# Side-chain swaps in a nanobody against a GIY-YIG domain protein

The target is a GIY-YIG domain-containing protein from Bacillaceae, and the sequence used here may be a single domain of it. The site combines helices, strands and loops, mixing hydrophobic side chains with charged ones.

Target sequence: MTFITLDQLIEQDALVIPQADAVLSSTEIKEGARFNSRGGVYTFYNRYLEPLYIGISVNVGKRVMEHFDTPKGNKDLCQYIKREPVYVSVFYEDRKTYQDIYESYLIQTMNPRFNVDKTGRKKV

Starting nanobody: QLQLVESGGGLVQAGGSMRLSCAASGSIILARDGWHRQAPGKQRELVAAILDDVITYDDSVKGRFTISRDNTKNTVYLQMNSLKVEDTAVYYCARRVWRDDPKDYWGQGTQVTVSS

A model of the two together, with the target as the first chain:
Amino acid sequence: MTFITLDQLIEQDALVIPQADAVLSSTEIKEGARFNSRGGVYTFYNRYLEPLYIGISVNVGKRVMEHFDTPKGNKDLCQYIKREPVYVSVFYEDRKTYQDIYESYLIQTMNPRFNVDKTGRKKV
Amino acid sequence: QLQLVESGGGLVQAGGSMRLSCAASGSIILARDGWHRQAPGKQRELVAAILDDVITYDDSVKGRFTISRDNTKNTVYLQMNSLKVEDTAVYYCARRVWRDDPKDYWGQGTQVTVSS
């Protein structure tokens, strides 16, 4: 029986991240474009494609809009979106365990700007 | 150690086309790849970037330049169409990785000269 740690998985580049199913700009979202109401993993990028925030949800369409409309999900991200254009990339995944694995891997490998709370802990 | 090698630069007449290539050594990891350019007396500016399936362009090249990536060759391309004299610059490919700490890797640059 062989086990590997998350650190070993990252070091070996062993996790294949699914290709994005959809990408929308903040301009497109403000003009009414929406992601599907499915489970998945979403990533916010700034205009230079620097990662800002990574999250998971059972309903990505709703969750992404909450980040635009309210600071409930992340105050810093919400404030950023008001001042700056962003891109949002989504791949759909309805299995919660897979969402958790992808999220943890991506946060560790991309170190997004706003996935840190006031105590230094990563936030979903 | 990651190394980036550009190729494909040279002299071209305005209105012409040119394709730049950037071959990366080492493992493919999640990274932002991009092309920057620096004209004489100007600051280096981001021209185009690609991270997975997300692509962005500077407004001055949008519709004329296309960035693409071939993961099987670990190579990033910049297809430049409808070239203008203003596109004359040294073009650098760059890769930013975020594993551990953010770090940028740069190629040595390739000259693109657009004549009228």

Every structure and binding outcome here is computed, not measured. Numbering runs sequentially along each chain, without an antibody scheme, and CDR1, CDR2 and CDR3 are the binder's variable loops. Each candidate is made from and compared with the current lead, the best design so far.

## CDR1 and its neighbours in the interface

Candidate 1. Binder R32, in CDR1, hydrogen-bonds to the backbone of target Y48 and rests against target L49. What does R32M do?

Result: Predicted affinity falls sharply, and the binder can no longer be placed reliably. Methionine is long and flexible but cannot donate that hydrogen bond, which may be the missing anchor.

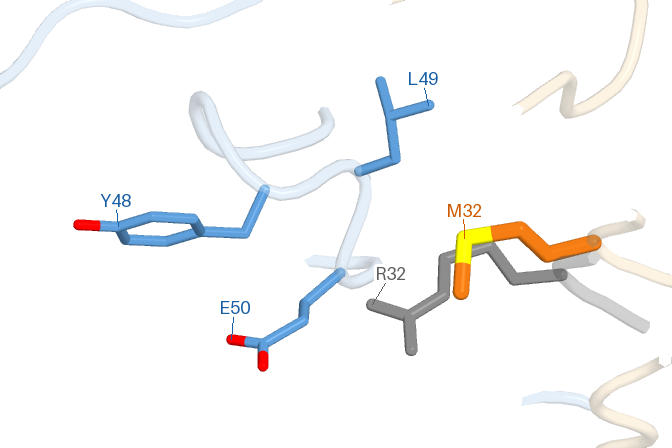
R32M beside target Y48, L49 and E50, with the old side chain gray, the new one orange and target residues blue. Each close-up shows one of several predicted models, with close polar atoms joined by dashes; the text counts only contacts that most of the models share.

Candidate 2. Binder I29, also in CDR1, lies against target D13. How does I29L fare?

Result: Computed binding goes up, and I29L joins the current lead. Leucine still meets D13, while binder W98 gains contact with target E50. Moving the side chain's branch point may let the loops settle more comfortably.

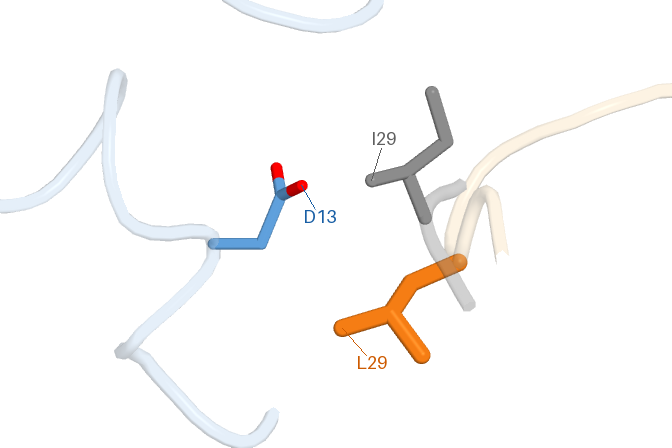
I29L beside target D13.

Candidate 3. Binder L30 in CDR1 touches target L106 and M110, and binder L51 in CDR2 touches target Y45, L49 and M110. What follows from L30Y with L51E?

Result: Predicted binding is far weaker, with no dependable bound arrangement. A larger ring could crowd this hydrophobic surface, and a charge would be costly to bury there, but neither swap can be blamed individually.

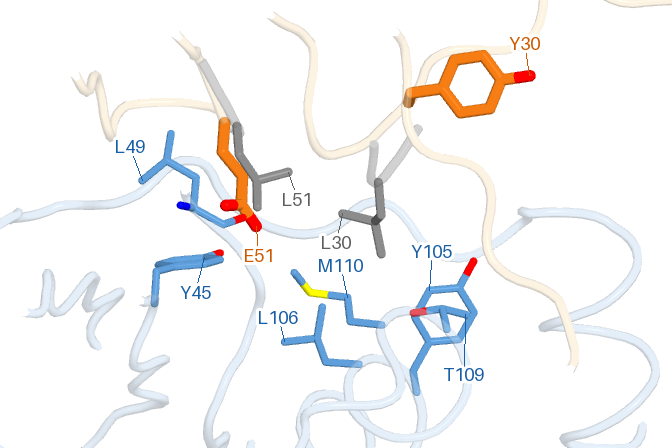
L30Y and L51E laid onto the earlier design's pose, with target Y45, L49, Y105, L106, T109 and M110.

Candidate 4. R32F puts an aromatic ring where the binder's arginine meets target L49 and the Y48 backbone. What is the effect?

Result: The swap is predicted to be strongly deleterious, and the binder's placement becomes uncertain. As with methionine, hydrophobic bulk seems a poor substitute for arginine's polar tip.

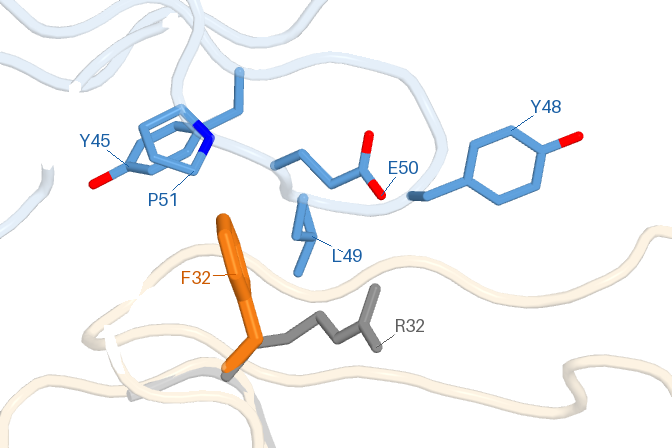
R32F laid onto the earlier design's pose, with target Y45, Y48, L49, E50 and P51.

Candidate 5. Binder W98, in CDR3, lies across target E50, P51 and M110. What happens with W98S?

Result: Computed binding goes down steeply, and no trustworthy complex emerges. Serine is probably too small and polar to cover the proline and methionine as a broad ring does.

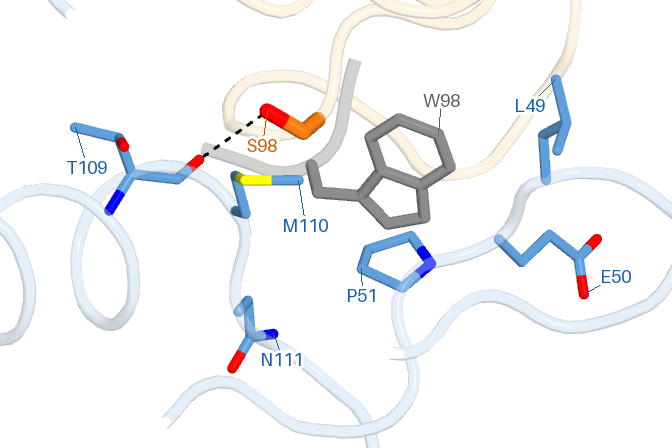
W98S with target L49, E50, P51, T109, M110 and N111.

## CDR2 along target L49 and Y87

Candidate 6. Binder T56 hydrogen-bonds to target Y87 and the R47 backbone, and sits against L49 and Y87. How does T56S compare?

Result: Predicted affinity rises, so the current lead now carries I29L and T56S. Serine keeps all those contacts, although binder L51 loses touch with target L49. Dropping a methyl group may ease the fit, but the contacts show no clear cause.

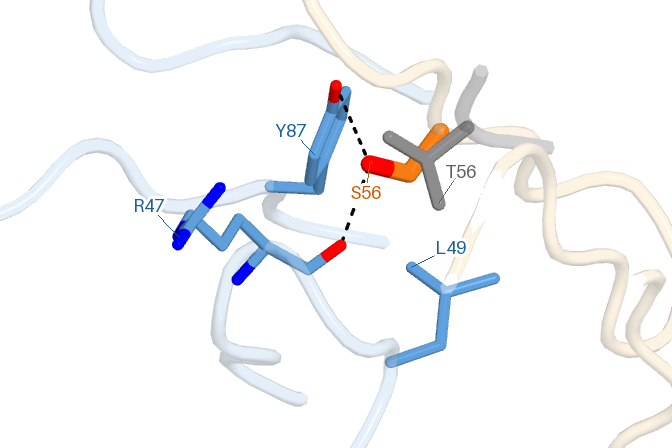
T56S with target R47, L49 and Y87.

Candidate 7. Binder S56 bonds to target R47 and Y87, while binder Y57 only grazes Y87. What do S56P and Y57L do together?

Result: The pair is far inferior by the score. P56 still meets L49 and Y87 but makes neither hydrogen bond, L57 has no lasting target contact, and binder D52 reaches target A20. Proline may distort the backbone, or the tyrosine may support the loop; the pair cannot separate these effects.

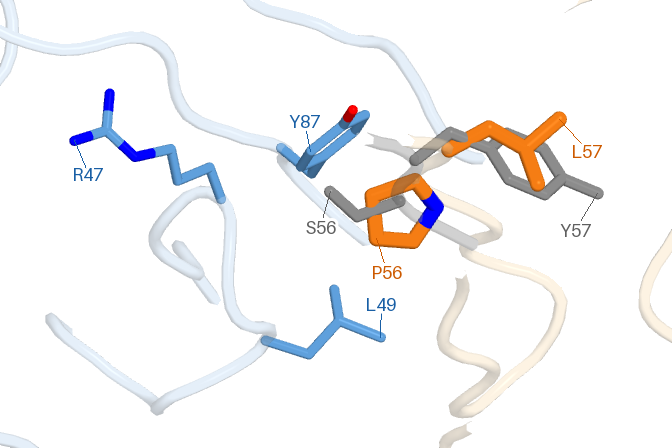
S56P and Y57L with target R47, L49 and Y87.

Candidate 8. Binder I55 makes only glancing contact with target L49 and Y87. What comes of I55D?

Result: Predicted binding is much weaker. Aspartate stays just as peripheral, and binder L51 regains target L49, so the contacts do not explain the drop. Isoleucine's hydrophobic bulk may help hold CDR2 in shape.

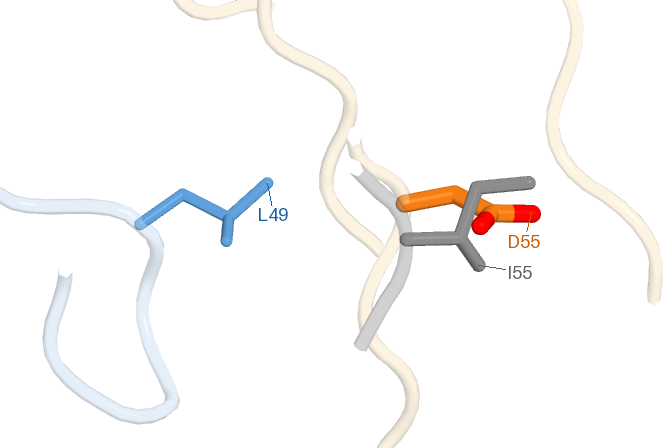
I55D beside target L49.

Candidate 9. Binder I50 just brushes target L49. Does shortening it through I50V matter?

Result: The swap is predicted to be neutral and is not kept. Valine brushes L49 too, suggesting that the missing carbon adds little.

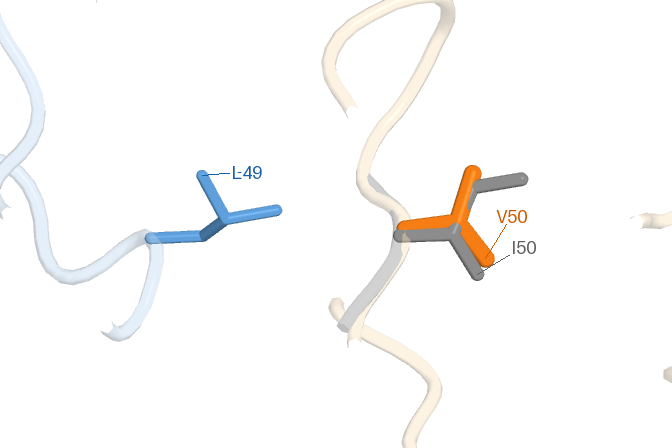
I50V beside target L49.

## CDR3 and the flank of CDR2

Candidate 10. Binder R96, in CDR3, forms a salt bridge with target E50. How does R96D fare?

Result: Predicted affinity falls. D96 finds no stable partner on the target, and binder L29 loses contact with target D13. Beyond removing the bridge, the swap puts a negative charge near E50, where repulsion is plausible.

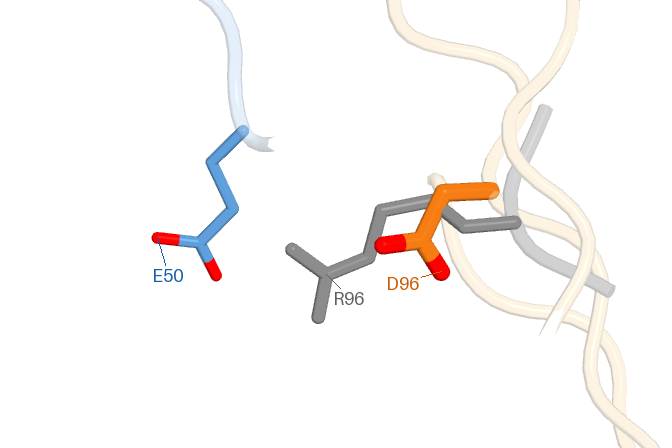
R96D beside target E50.

Candidate 11. Binder I55 skims target L49 and Y87, while binder D104 in CDR3 has no regular target contact. What follows from I55T with D104T?

Result: Computed binding goes down. T55 skims the same residues and T104 stays unengaged. Binder S27 gains a hydrogen bond to target D13, and binder L30 loses target T109. This pair alone cannot show which swap is responsible.

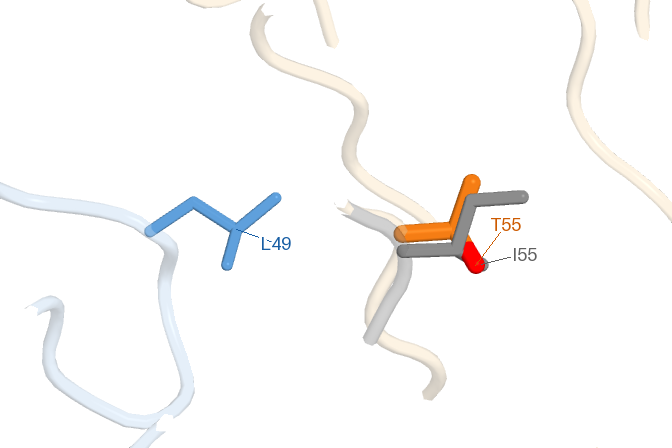
I55T beside target L49.

Candidate 12. Binder D58, in CDR2, has no persistent target contact, whereas binder W98 covers target E50, P51 and M110. What do D58Q and W98Y do?

Result: Predicted affinity is about unchanged, and the current lead stands. Y98 covers target P51, T109 and M110, while Q58 remains unengaged. Binder D52 and D100 gain hydrogen bonds to the target's A20 backbone and Q108 respectively, and binder L30 loses T109. Another aromatic ring appears adequate at 98, unless the swaps offset each other.

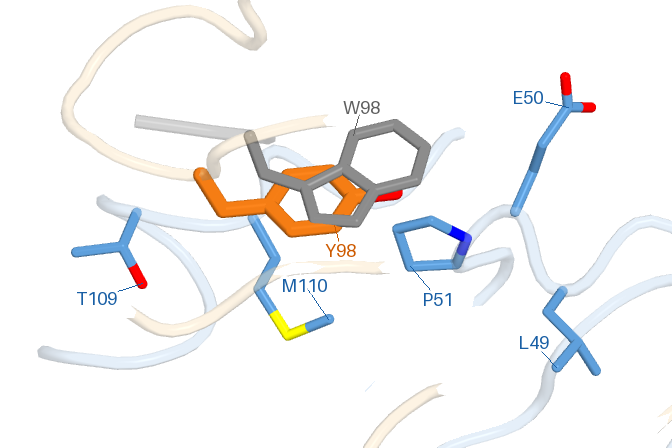
W98Y with target L49, E50, P51, T109 and M110.

Candidate 13. D58Y places a ring at that same unengaged binder position. What is the effect?

Result: This candidate is inferior by the score. Y58 finds no lasting target contact either, and binder L30 loses target T109. That loss also occurs in the neutral candidate 12, so the cause is unclear.

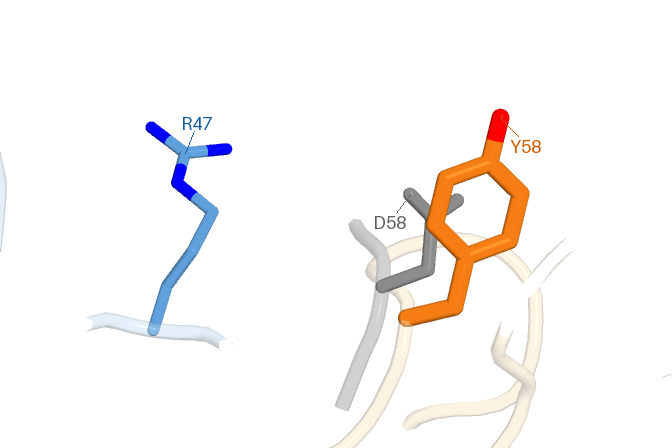
D58Y with target R47.

Candidate 14. Binder I55 sits at the fringe of target L49 and Y87. What does I55T do alone?

Result: Predicted binding is weaker, even without D104T. Threonine stays at the fringe, and binder L51 regains target L49. The penalty is smaller than with aspartate, consistent with a position that prefers hydrophobic character and tolerates charge poorly.

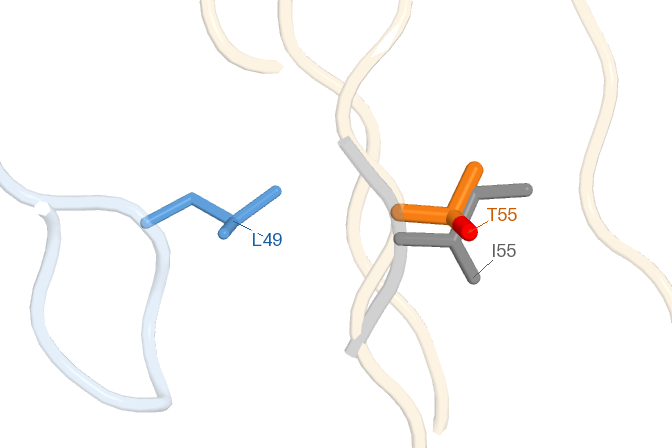
I55T beside target L49.

## Around the rim and the central target loop

Candidate 15. Binder I50 lightly touches target L49, and binder D101 in CDR3 has no regular target partner. How do I50L and D101G fare?

Result: Predicted affinity rises, and both swaps enter the current lead. Neither new residue adds direct contact. Instead, binder L30 gains target Y105, binder L51 regains L49, and binder D52 bonds to the target's A20 backbone, while binder R96 loses its bridge to target E50. The loops may be reseating, though neither swap can take sole credit.

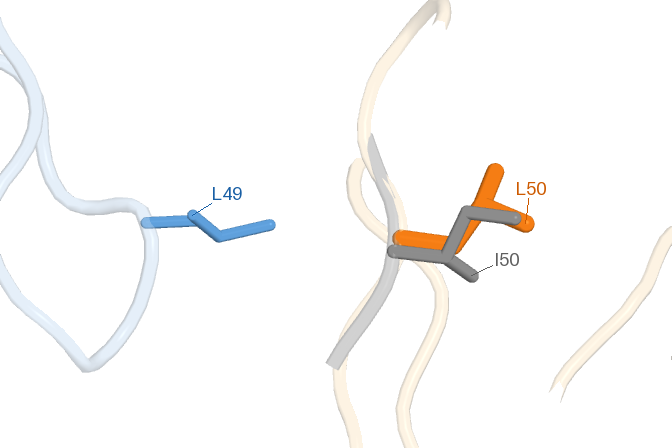
I50L beside target L49.

Candidate 16. Binder S27, in CDR1, makes no consistent target contact. What happens with S27N?

Result: Computed binding goes down. N27 is also unengaged, but binder L30 and L51 gain target M110, L30 loses target Y105, and the hydrogen bond to target A20 passes from binder D52 to D53. Any cause appears indirect.

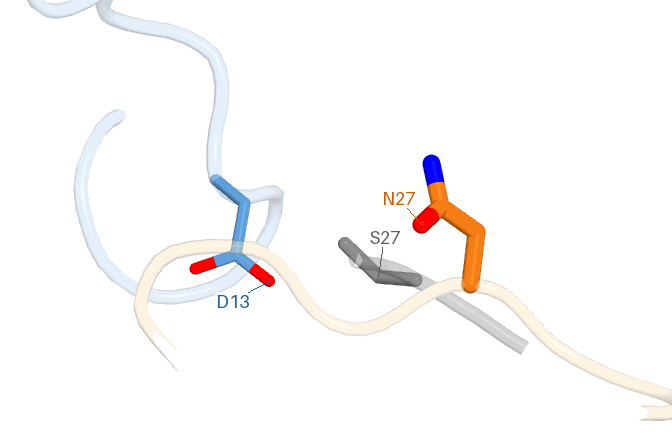
S27N with target D13.

Candidate 17. Binder R32 still bonds to the target's Y48 backbone and leans on L49. What does R32M do in the current lead?

Result: The swap is again predicted to be strongly deleterious, leaving no reliable docking position. The intervening changes apparently cannot make up for losing arginine's polar tip.

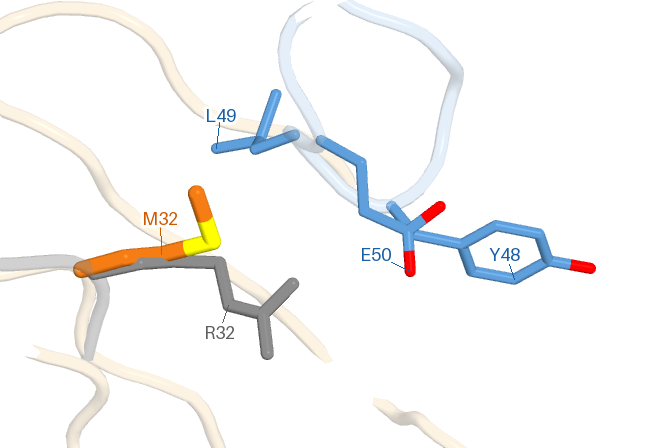
R32M laid onto the earlier design's pose, with target Y48, L49 and E50.

Candidate 18. Binder D52, in CDR2, touches target Q19 and bonds to the A20 backbone. How does D52L compare?

Result: Computed binding holds roughly level, and the swap is not kept. L52 only grazes target Y45, but binder D53 takes over the bond to A20 and settles against it, which may compensate. Binder L51 also gains target M110, while binder L30 loses target L106.

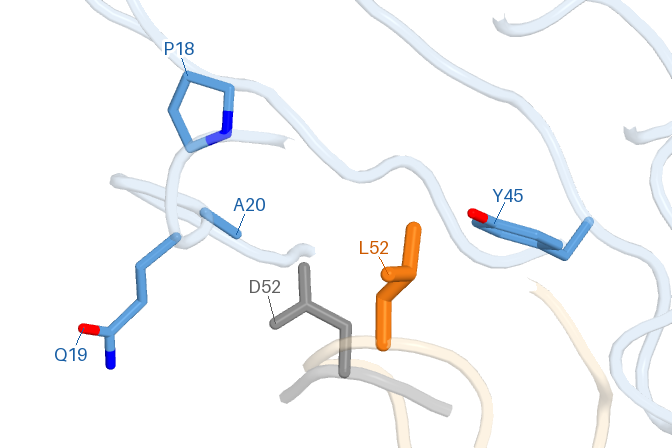
D52L with target P18, Q19, A20 and Y45.

Candidate 19. Binder D53 brushes target A20 and V23, while binder S56 bonds to target R47 and Y87 and touches L49. What do D53T and S56A do?

Result: The pair is predicted to be neutral, leaving the current lead in place. T53 keeps the light contacts, and A56 rests on L49 and Y87 without either hydrogen bond. Unless D53T compensates, small size may matter more at 56 than those bonds.

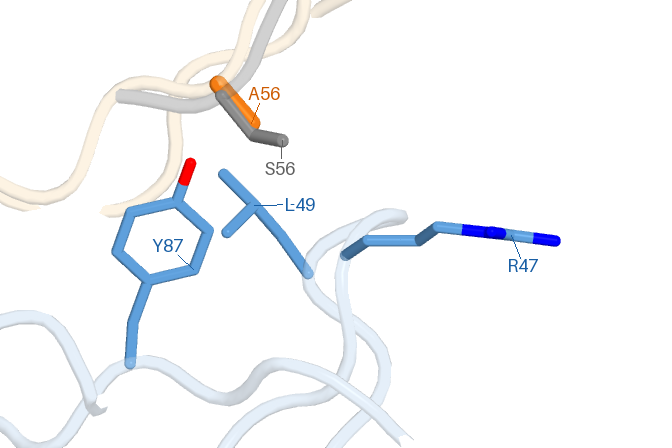
S56A with target R47, L49 and Y87.

## The whole interface

The best design overall is candidate 15, carrying I29L, I50L, T56S and D101G. Its predicted binding is far stronger than the starting nanobody's, and its interface is modelled with confidence.

Final nanobody: QLQLVESGGGLVQAGGSMRLSCAASGSILLARDGWHRQAPGKQRELVAALLDDVISYDDSVKGRFTISRDNTKNTVYLQMNSLKVEDTAVYYCARRVWRDGPKDYWGQGTQVTVSS

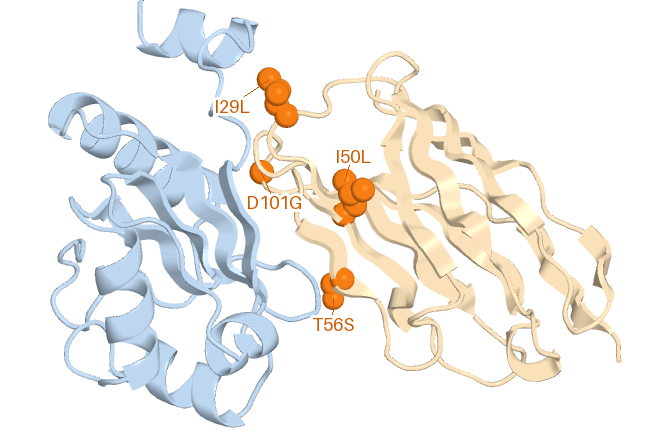
The final complex, with the target pale blue, the binder pale orange and side chains that differ from the start as orange spheres.

The predictions favor a binder that surrounds the target loop bearing Y48 and L49. Arginine at binder position 32 bonds to that loop's backbone, binder framework residue L46 meets Y48, and binder A49, L51 and V54 gather around L49. Position 56 suits a small side chain, with serine preferred to threonine.

Toward the target's helices, the predictions favor leucine at binder positions 29 and 30, and an aromatic ring at 98 over target P51, T109 and M110. Binder R99 adds a salt bridge to target D13, though no swap tests it. Binder position 55 does best with hydrophobic isoleucine despite its marginal contact, while L50 and G101 are supported only as a pair.

The predictions argue against methionine or phenylalanine at binder position 32, serine at 98, polar or charged residues at 55, aspartate at 96, tyrosine at 58 and asparagine at 27. They also disfavor L30Y combined with L51E, and S56P combined with Y57L.